Side-chain replacements in a minibinder against a spirochaete cyclic nucleotide-binding domain

The target was a cyclic nucleotide-binding domain-containing protein from Spirochaetia, and the sequence used may represent a single domain of it. The site comprised helices near both ends of the chain, together with adjoining strands and loops. All structures and outcomes reported here were computed, and none rests on a binding measurement.

Target sequence: MDSVGGIDLQDSSRSAEMGIMSVLDQLKRVTLEKYPQNHIVFKEGETAGDSMYFVFEGIIGIFRGEGSEERQINSIGPGKFFGEMALIRSQPRMATAKIVSPEAKLGVINKSILYKLSGSSPQFLFYLLRHAVDRLIKSEDTLQKLTEELDQEKARRGIS

Starting design, a 64-residue minibinder: QQNDFDLSEEEAIRILTRILKKKKGMSESEARKIAKKKYKKFKKKSETLESFGIMIFVAIDLNL

This is the structural model for those sequences.
Amino acid sequence: MDSVGGIDLQDSSRSAEMGIMSVLDQLKRVTLEKYPQNHIVFKEGETAGDSMYFVFEGIIGIFRGEGSEERQINSIGPGKFFGEMALIRSQPRMATAKIVSPEAKLGVINKSILYKLSGSSPQFLFYLLRHAVDRLIKSEDTLQKLTEELDQEKARRGIS
Amino acid sequence: QQNDFDLSEEEAIRILTRILKKKKGMSESEARKIAKKKYKKFKKKSETLESFGIMIFVAIDLNL
Repeated sequence: MDSVGGIDLQDSSRSAEMGIMSVLDQLKRVTLEKYPQNHIVFKEGETAGDSMYFVFEGIIGIFRGEGSEERQINSIGPGKFFGEMALIRSQPRMATAKIVSPEAKLGVINKSILYKLSGSSPQFLFYLLRHAVDRLIKSEDTLQKLTEELDQEKARRGIS
Repeated sequence: QQNDFDLSEEEAIRILTRILKKKKGMSESEARKIAKKKYKKFKKKSETLESFGIMIFVAIDLNL
């Protein structure tokens, strides 16, 4: 039996507080690195990295392509992460990550730290999962819009 | 449906206030004022962050 003004609401608040403190405790063990503008954190096609990154300060540009064909496809700001796909999937980097702000401060999270955070802070794990799902949904929405635009362009040009 | 890290703004500020009091040894009134100001500041600058993410940011900014 749950009390409306009591224990269950307090338990949820205490769980969130413990989650925050657990994340902060583990972040003290994370290597914090500063990077100047244009520094390449990792490059598309690079053999599987052992790290993902949390952005404390600055802006990271996500690029695909090489040379004159290189295009920025995304921008990662403070409070967000990147590089998780290669780490979680044990696959080559799918894009180039480069500092586009005057500088950036990143938390370096290796697989060992990720496992510890997952065990000690389920809230952190759901935070990561939610951001990944949001990006997936955005990508699917963009694909649908591009498909519709292509169909409209075909109609305008008389291509069936 | 119900998400433990989807706290209301008031709950998040309350938690940050407690942490700030413990770590910095200030009064309840001082801690709450700082926590509220910082939380609202980061919430404004981040349209996509959830309360848990904003709290991490505020805690890092306050060196907690």

In the starting model, the binder's third helix laid Phe52, Met55, Ile56, Phe57, Ala59 and Ile60 against a largely nonpolar target surface that included Ile20, Val23, Leu24, Leu27, Phe56 and Tyr127. Its first helix lay by target Glu17, and the loop before its third helix reached target Lys80 and Arg130. Each mutant was made from the best design so far, termed the current lead, and compared with it.

The paired replacements F5Y and E50M probably made no difference to binding. In the binder's N-terminal loop, Tyr5 rested on target Phe126 as phenylalanine had. In the loop before the third helix, Met50 gave up the glutamate's salt bridge to target Arg130 but lay against Phe126, Tyr127 and Arg130. Nonpolar contact may have compensated for the lost charge pair, although the two replacements were not separated. Neither was retained.

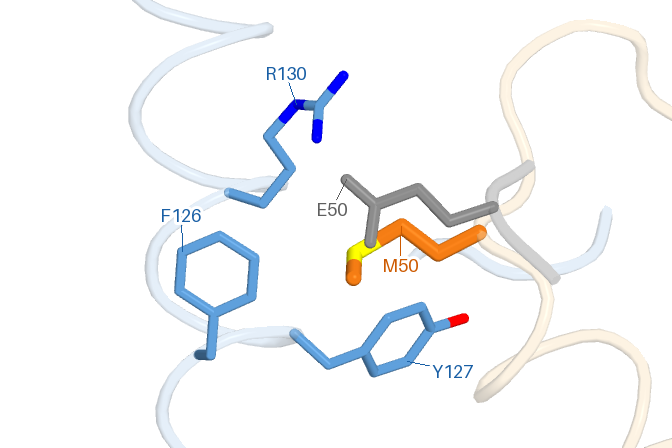
E50M beside target Phe126, Tyr127 and Arg130, with the old side chain in gray, the new one in orange and target residues in blue. The close-ups each come from a single predicted structure, whose polar contacts are dashed; the description keeps to bonds found in a majority of the models.

K23M rendered the binder neither more nor less potent in the prediction. Lys23, in the first helix, had been close to the similarly charged target Lys28, whereas methionine made no lasting contact with the target. Any repulsion between these flexible lysines was apparently minor, and Lys23 stayed.

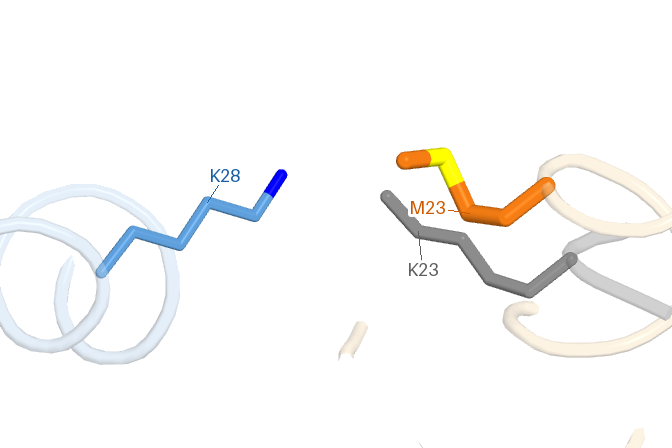
K23M and target Lys28.

In silico, the affinity of the E50D mutant was on par with that of the current lead. Aspartate is one methylene shorter than glutamate, yet it kept both the packing and the salt bridge with target Arg130. In this pose either acid could evidently reach the arginine, and the replacement was not adopted.

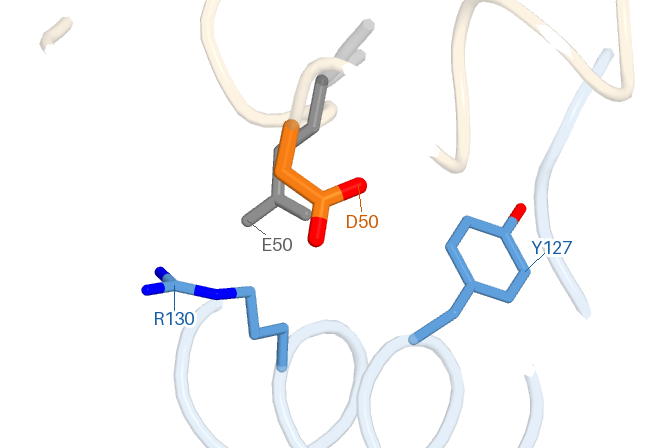
E50D with target Tyr127 and Arg130.

Against the target, T48A made for an essentially unchanged binder in the model. Thr48, in the same loop, had formed a hydrogen bond with target Lys80, and alanine made no persistent contact. The bond seemed to be worth little, perhaps because water can serve such polar groups equally well. The starting design remained the current lead.

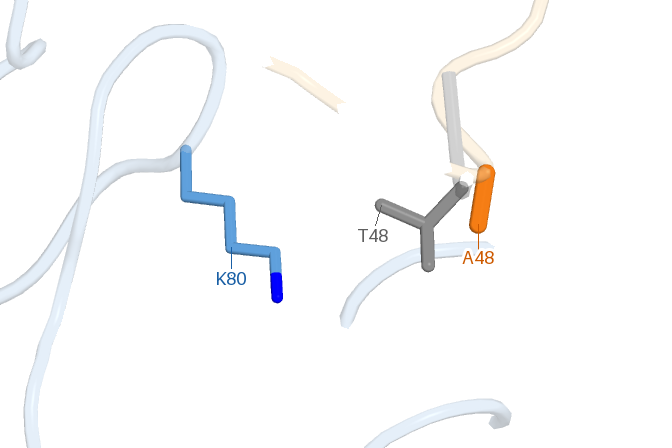
T48A and target Lys80.

I60Y, in the third helix, was predicted to improve binding. Isoleucine had touched target Leu27 and Phe56, and tyrosine kept only Phe56. Elsewhere, binder Ile56 gained contact with target Ile20, and the backbone of binder Leu64 formed a hydrogen bond with target Lys28. Pairing an aromatic ring with Phe56 may have helped, as may these accompanying adjustments. This mutant became the current lead.

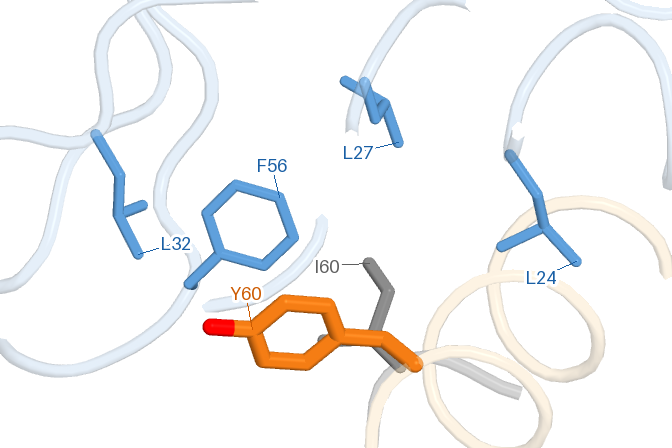
I60Y among target Leu24, Leu27, Leu32 and Phe56.

The A59D mutant was a stronger predicted binder than the current lead. Ala59, also in the third helix, had touched target Leu24. Aspartate preserved that contact and added packing and a salt bridge with Lys28, a plausible source of the gain, since it placed an acid where the nonpolar surface met a positive charge. The pose also shifted. In the binder's first helix, Arg14 replaced Lys22 as a partner of target Glu17, Ile19 left Glu17, and Ile15 and Arg18 reached target Ile20 and Met21, respectively. Binder Phe52 lost contact with target Gly19. A59D was carried forward alongside I60Y.

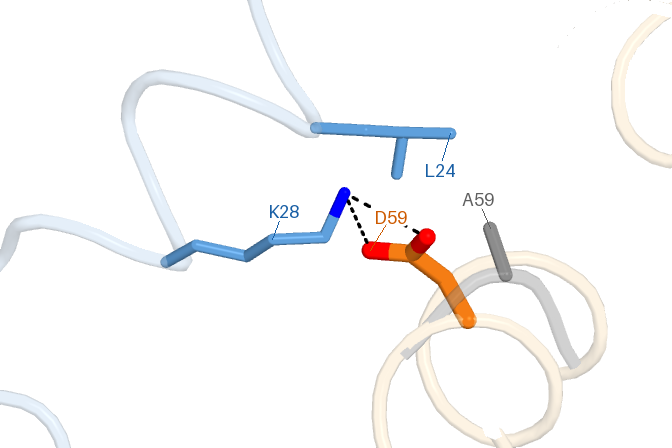
A59D with target Leu24 and Lys28.

Together, I19E and L64V probably impaired binding severely, and the complex could no longer be modelled with confidence. Ile19, in the first helix, had rested on target Met21, while the C-terminal Leu64 had no stable contact in the current lead. Introducing a charge at a nonpolar contact was the likelier cause, but neither replacement was tested alone. Both were discarded.

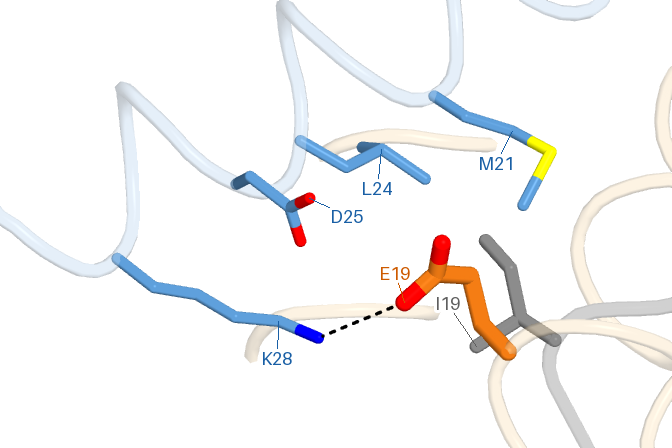
I19E near target Met21, Leu24, Asp25 and Lys28.

E50D combined with M55F rendered the binder less potent by prediction. Glu50 had engaged target Tyr127 and Arg130, close to the like charge of Asp134, but Asp50 now held no regular contact. In the third helix, Met55 had spanned target Ile20 and Leu24, whereas phenylalanine reached only Ile20. Binder Phe52 also lost Ile20, among other rearrangements. The earlier neutral result for E50D cast suspicion on the rigid ring at position 55, but it had been obtained before the pose shifted, so either replacement could have contributed. The pair was dropped.

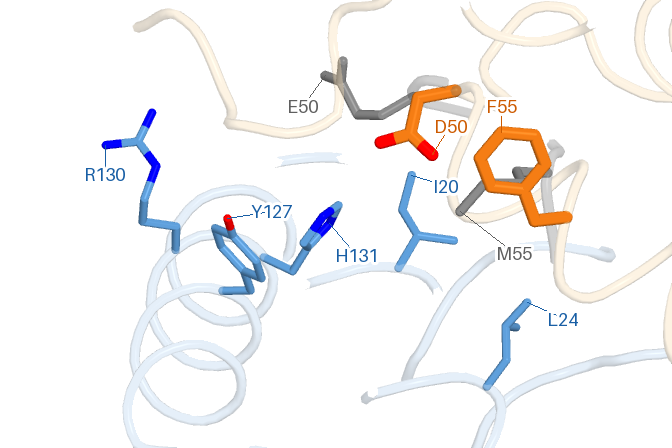
E50D and M55F with target Ile20, Leu24, Tyr127, Arg130 and His131.

The computed affinity of the K45Y mutant declined sharply relative to the current lead, and no reliable pose emerged. Lys45, in the second helix, had made no sustained contact with the target, so the contacts did not explain the result. An effect on the binder's own fold was one possibility. Lysine was kept.

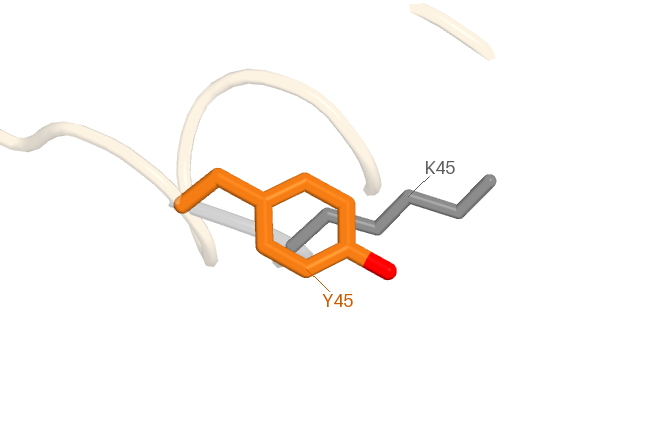
K45Y, with no target residue near enough to be drawn.

I15V made for a binder of about the same predicted strength. In the first helix, valine lay against target Glu17 and Ile20 just as isoleucine had. Both are branched and nonpolar, and the extra carbon of isoleucine appeared dispensable. The current lead was unchanged.

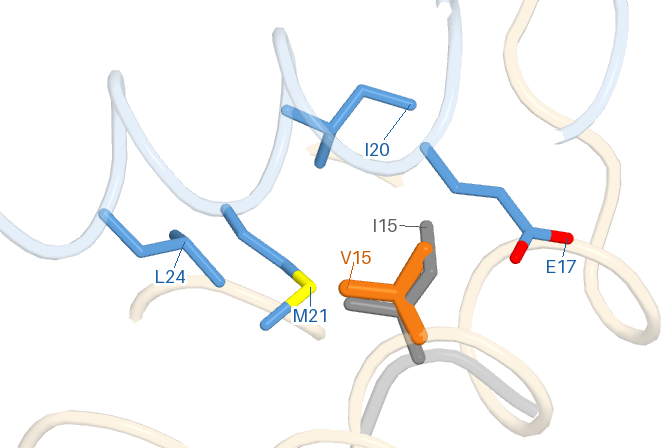
I15V with target Glu17, Ile20, Met21 and Leu24.

I56M was expected to worsen binding greatly, and the mutant yielded no dependable model of the complex. Binder Ile56, in the middle of the third helix, had been seated against target Leu24, Leu27 and Phe54. Methionine is also hydrophobic, but it is longer, unbranched and more flexible, which suggested that this position depended on shape as well as nonpolar character. The replacement was rejected.

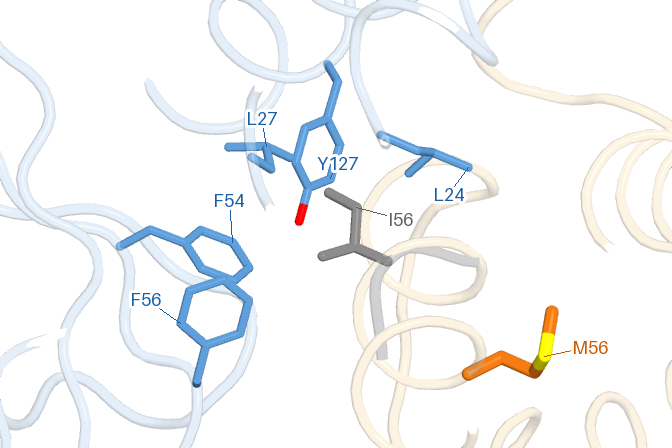
I56M, with the mutant laid onto the earlier design's pose, beside target Leu24, Leu27, Phe54, Phe56 and Tyr127.

The mutant carrying E47D and F57L was a far stronger binder than the current lead in the calculations. Loop position 47 made no consistent target contact with either acid. In the third helix, Phe57 had lain on target Phe56, Pro78 and Gly79, and leucine kept all of these while adding Phe54. A hydrogen bond from binder Tyr60 to target Lys105 was lost. The smaller leucine may have settled more closely against the target's strands, although an indirect contribution from E47D could not be excluded. Both replacements entered the current lead.

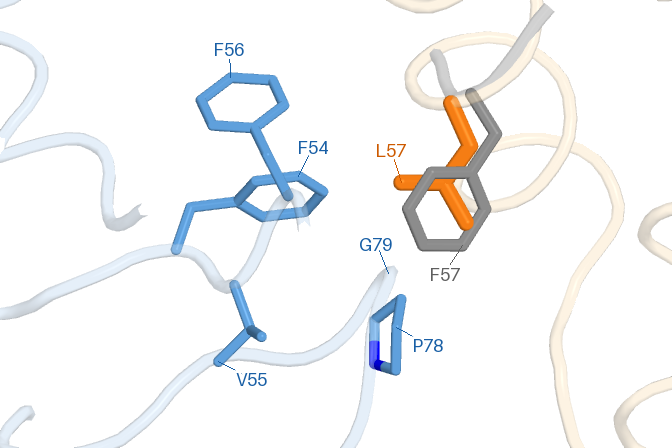
F57L with target Phe54, Val55, Phe56, Pro78 and Gly79.

D59G probably weakened binding by a wide margin. Glycine removed the salt bridge to target Lys28 and only grazed Leu24. The binder's first helix returned toward its starting contacts, with Ile19 and Lys22 back at target Glu17, and its N-terminal loop lost links to target Gln123 and Arg130. Together with A59D, this suggested that the acid helped to set the pose, though glycine's poor helix propensity may have added to the loss. Asp59 was retained.

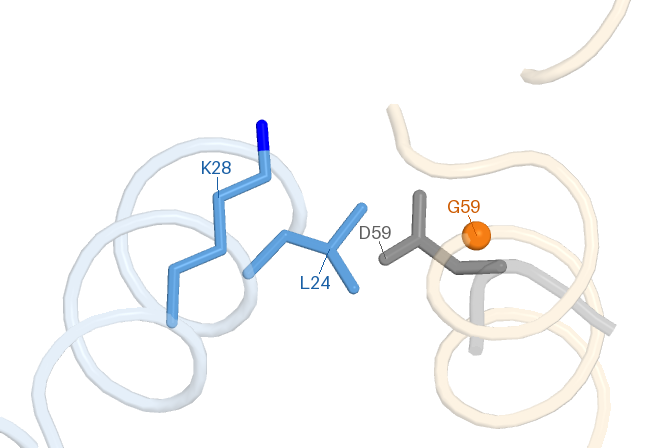
D59G with target Leu24 and Lys28.

N63G left the binder's modelled potency about where it was. Neither asparagine nor glycine engaged the target from this position in the C-terminal tail. Binder Lys23 no longer lay close to target Lys28, and, as with K23M, that relief brought no evident benefit. The replacement was not kept.

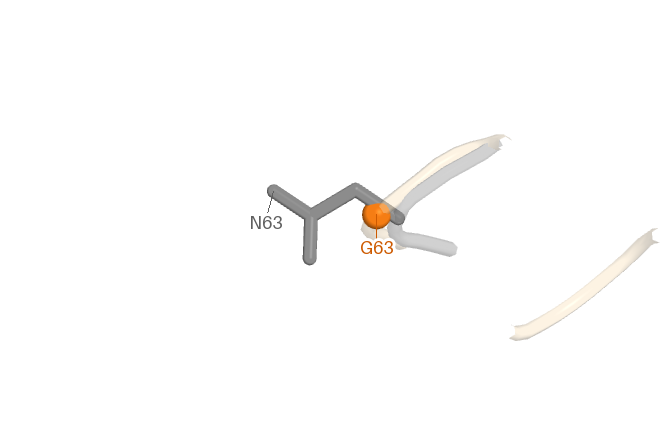
N63G, with no target residue within drawing range.

In silico, the affinity of the L64W mutant roughly matched that of the current lead. The terminal leucine had only brushed target Lys28, whereas tryptophan spread over Leu27, Lys28, Leu32 and Phe56. Binder Asp59 meanwhile lost its contact with target Leu24. That loss, or the cost of ordering a mobile chain end, may have offset the added packing. Leu64 stayed.

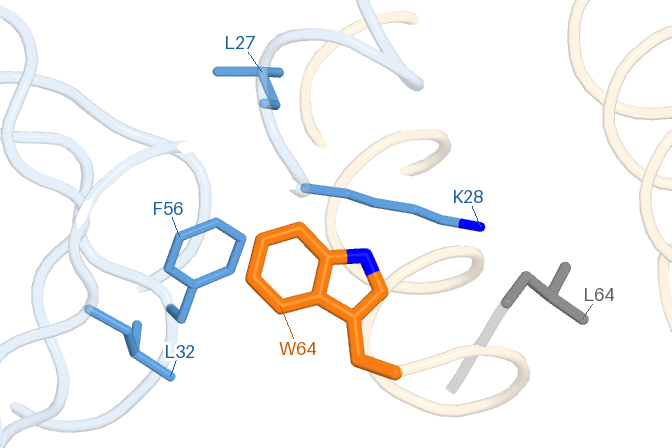
L64W, with the old binder laid onto the new pose, beside target Leu27, Lys28, Leu32 and Phe56.

N3S made for an unchanged binder in the prediction. This exchange of small polar residues in the N-terminal loop involved no steady target contact before or after, consistent with its lack of effect. It was not carried forward.

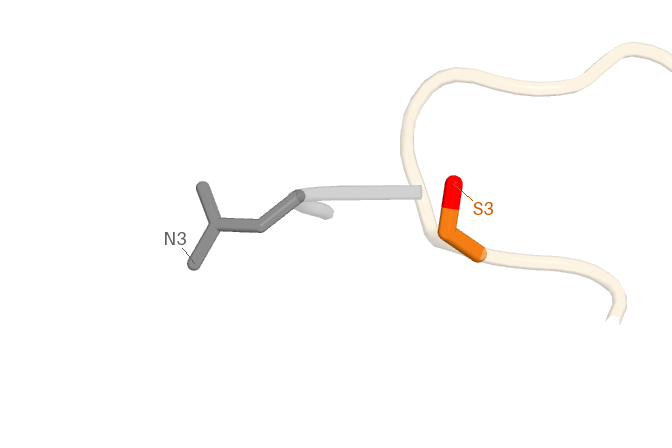
N3S, with the old binder laid onto the new pose and no target residue close enough to show.

M55I was predicted to worsen binding. Isoleucine kept target Leu24 but lost Ile20, which was contacted instead by binder Leu7. The links from binder Asp4 to target Gln123 and from binder Leu49 to target Lys80 also disappeared. Phenylalanine at this position had likewise held only one side of the Ile20 and Leu24 pair, suggesting that methionine's long, flexible chain was suited to bridging them. Met55 was kept.

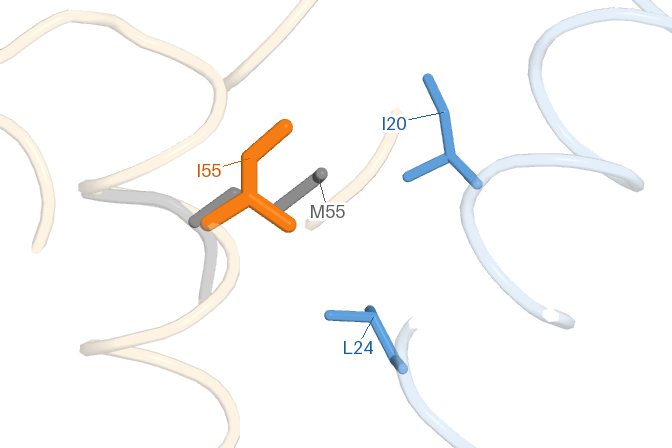
M55I with target Ile20 and Leu24.

The best design overall carried E47D, F57L, A59D and I60Y. Its predicted binding was far better than that of the starting design, and its interface was modelled with confidence.

Final design: QQNDFDLSEEEAIRILTRILKKKKGMSESEARKIAKKKYKKFKKKSDTLESFGIMILVDYDLNL

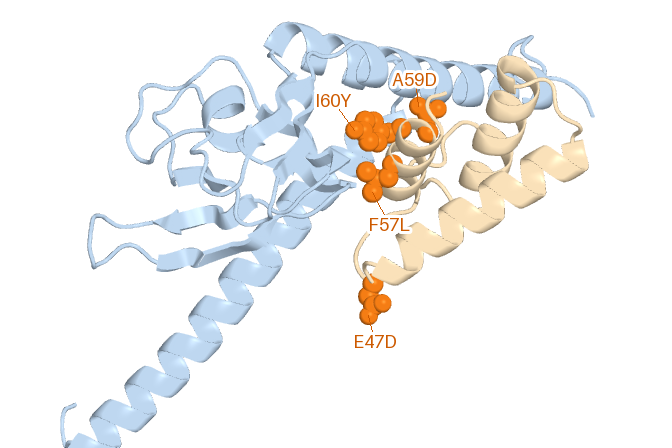
The whole final complex, with the target in pale blue, the binder in pale orange and side chains that differ from the start as orange spheres.

The predictions favored an interface carried by the binder's third helix, with nonpolar side chains matched to the target in shape. The preferred residues were flexible methionine at 55 across target Ile20 and Leu24, branched isoleucine at 56 against Leu24, Leu27 and Phe54, and leucine at 57 against Phe54, Phe56, Pro78 and Gly79, the last tested only with E47D. Binder Phe52, never varied, filled the region between target Ile20 and Tyr127. Toward the end of the helix, the models favored aspartate at 59 to pair with target Lys28, and tyrosine at 60 to lie on target Phe56 and form a hydrogen bond with Glu57. Added bulk at the C terminus and relief of the Lys23 repulsion brought no predicted gain, and the Thr48 hydrogen bond appeared dispensable. The predictions argued against glycine at binder position 59, methionine at 56, isoleucine at 55 and tyrosine at 45, and, less certainly because they were tested in pairs, against phenylalanine at 55 and an acid at 19.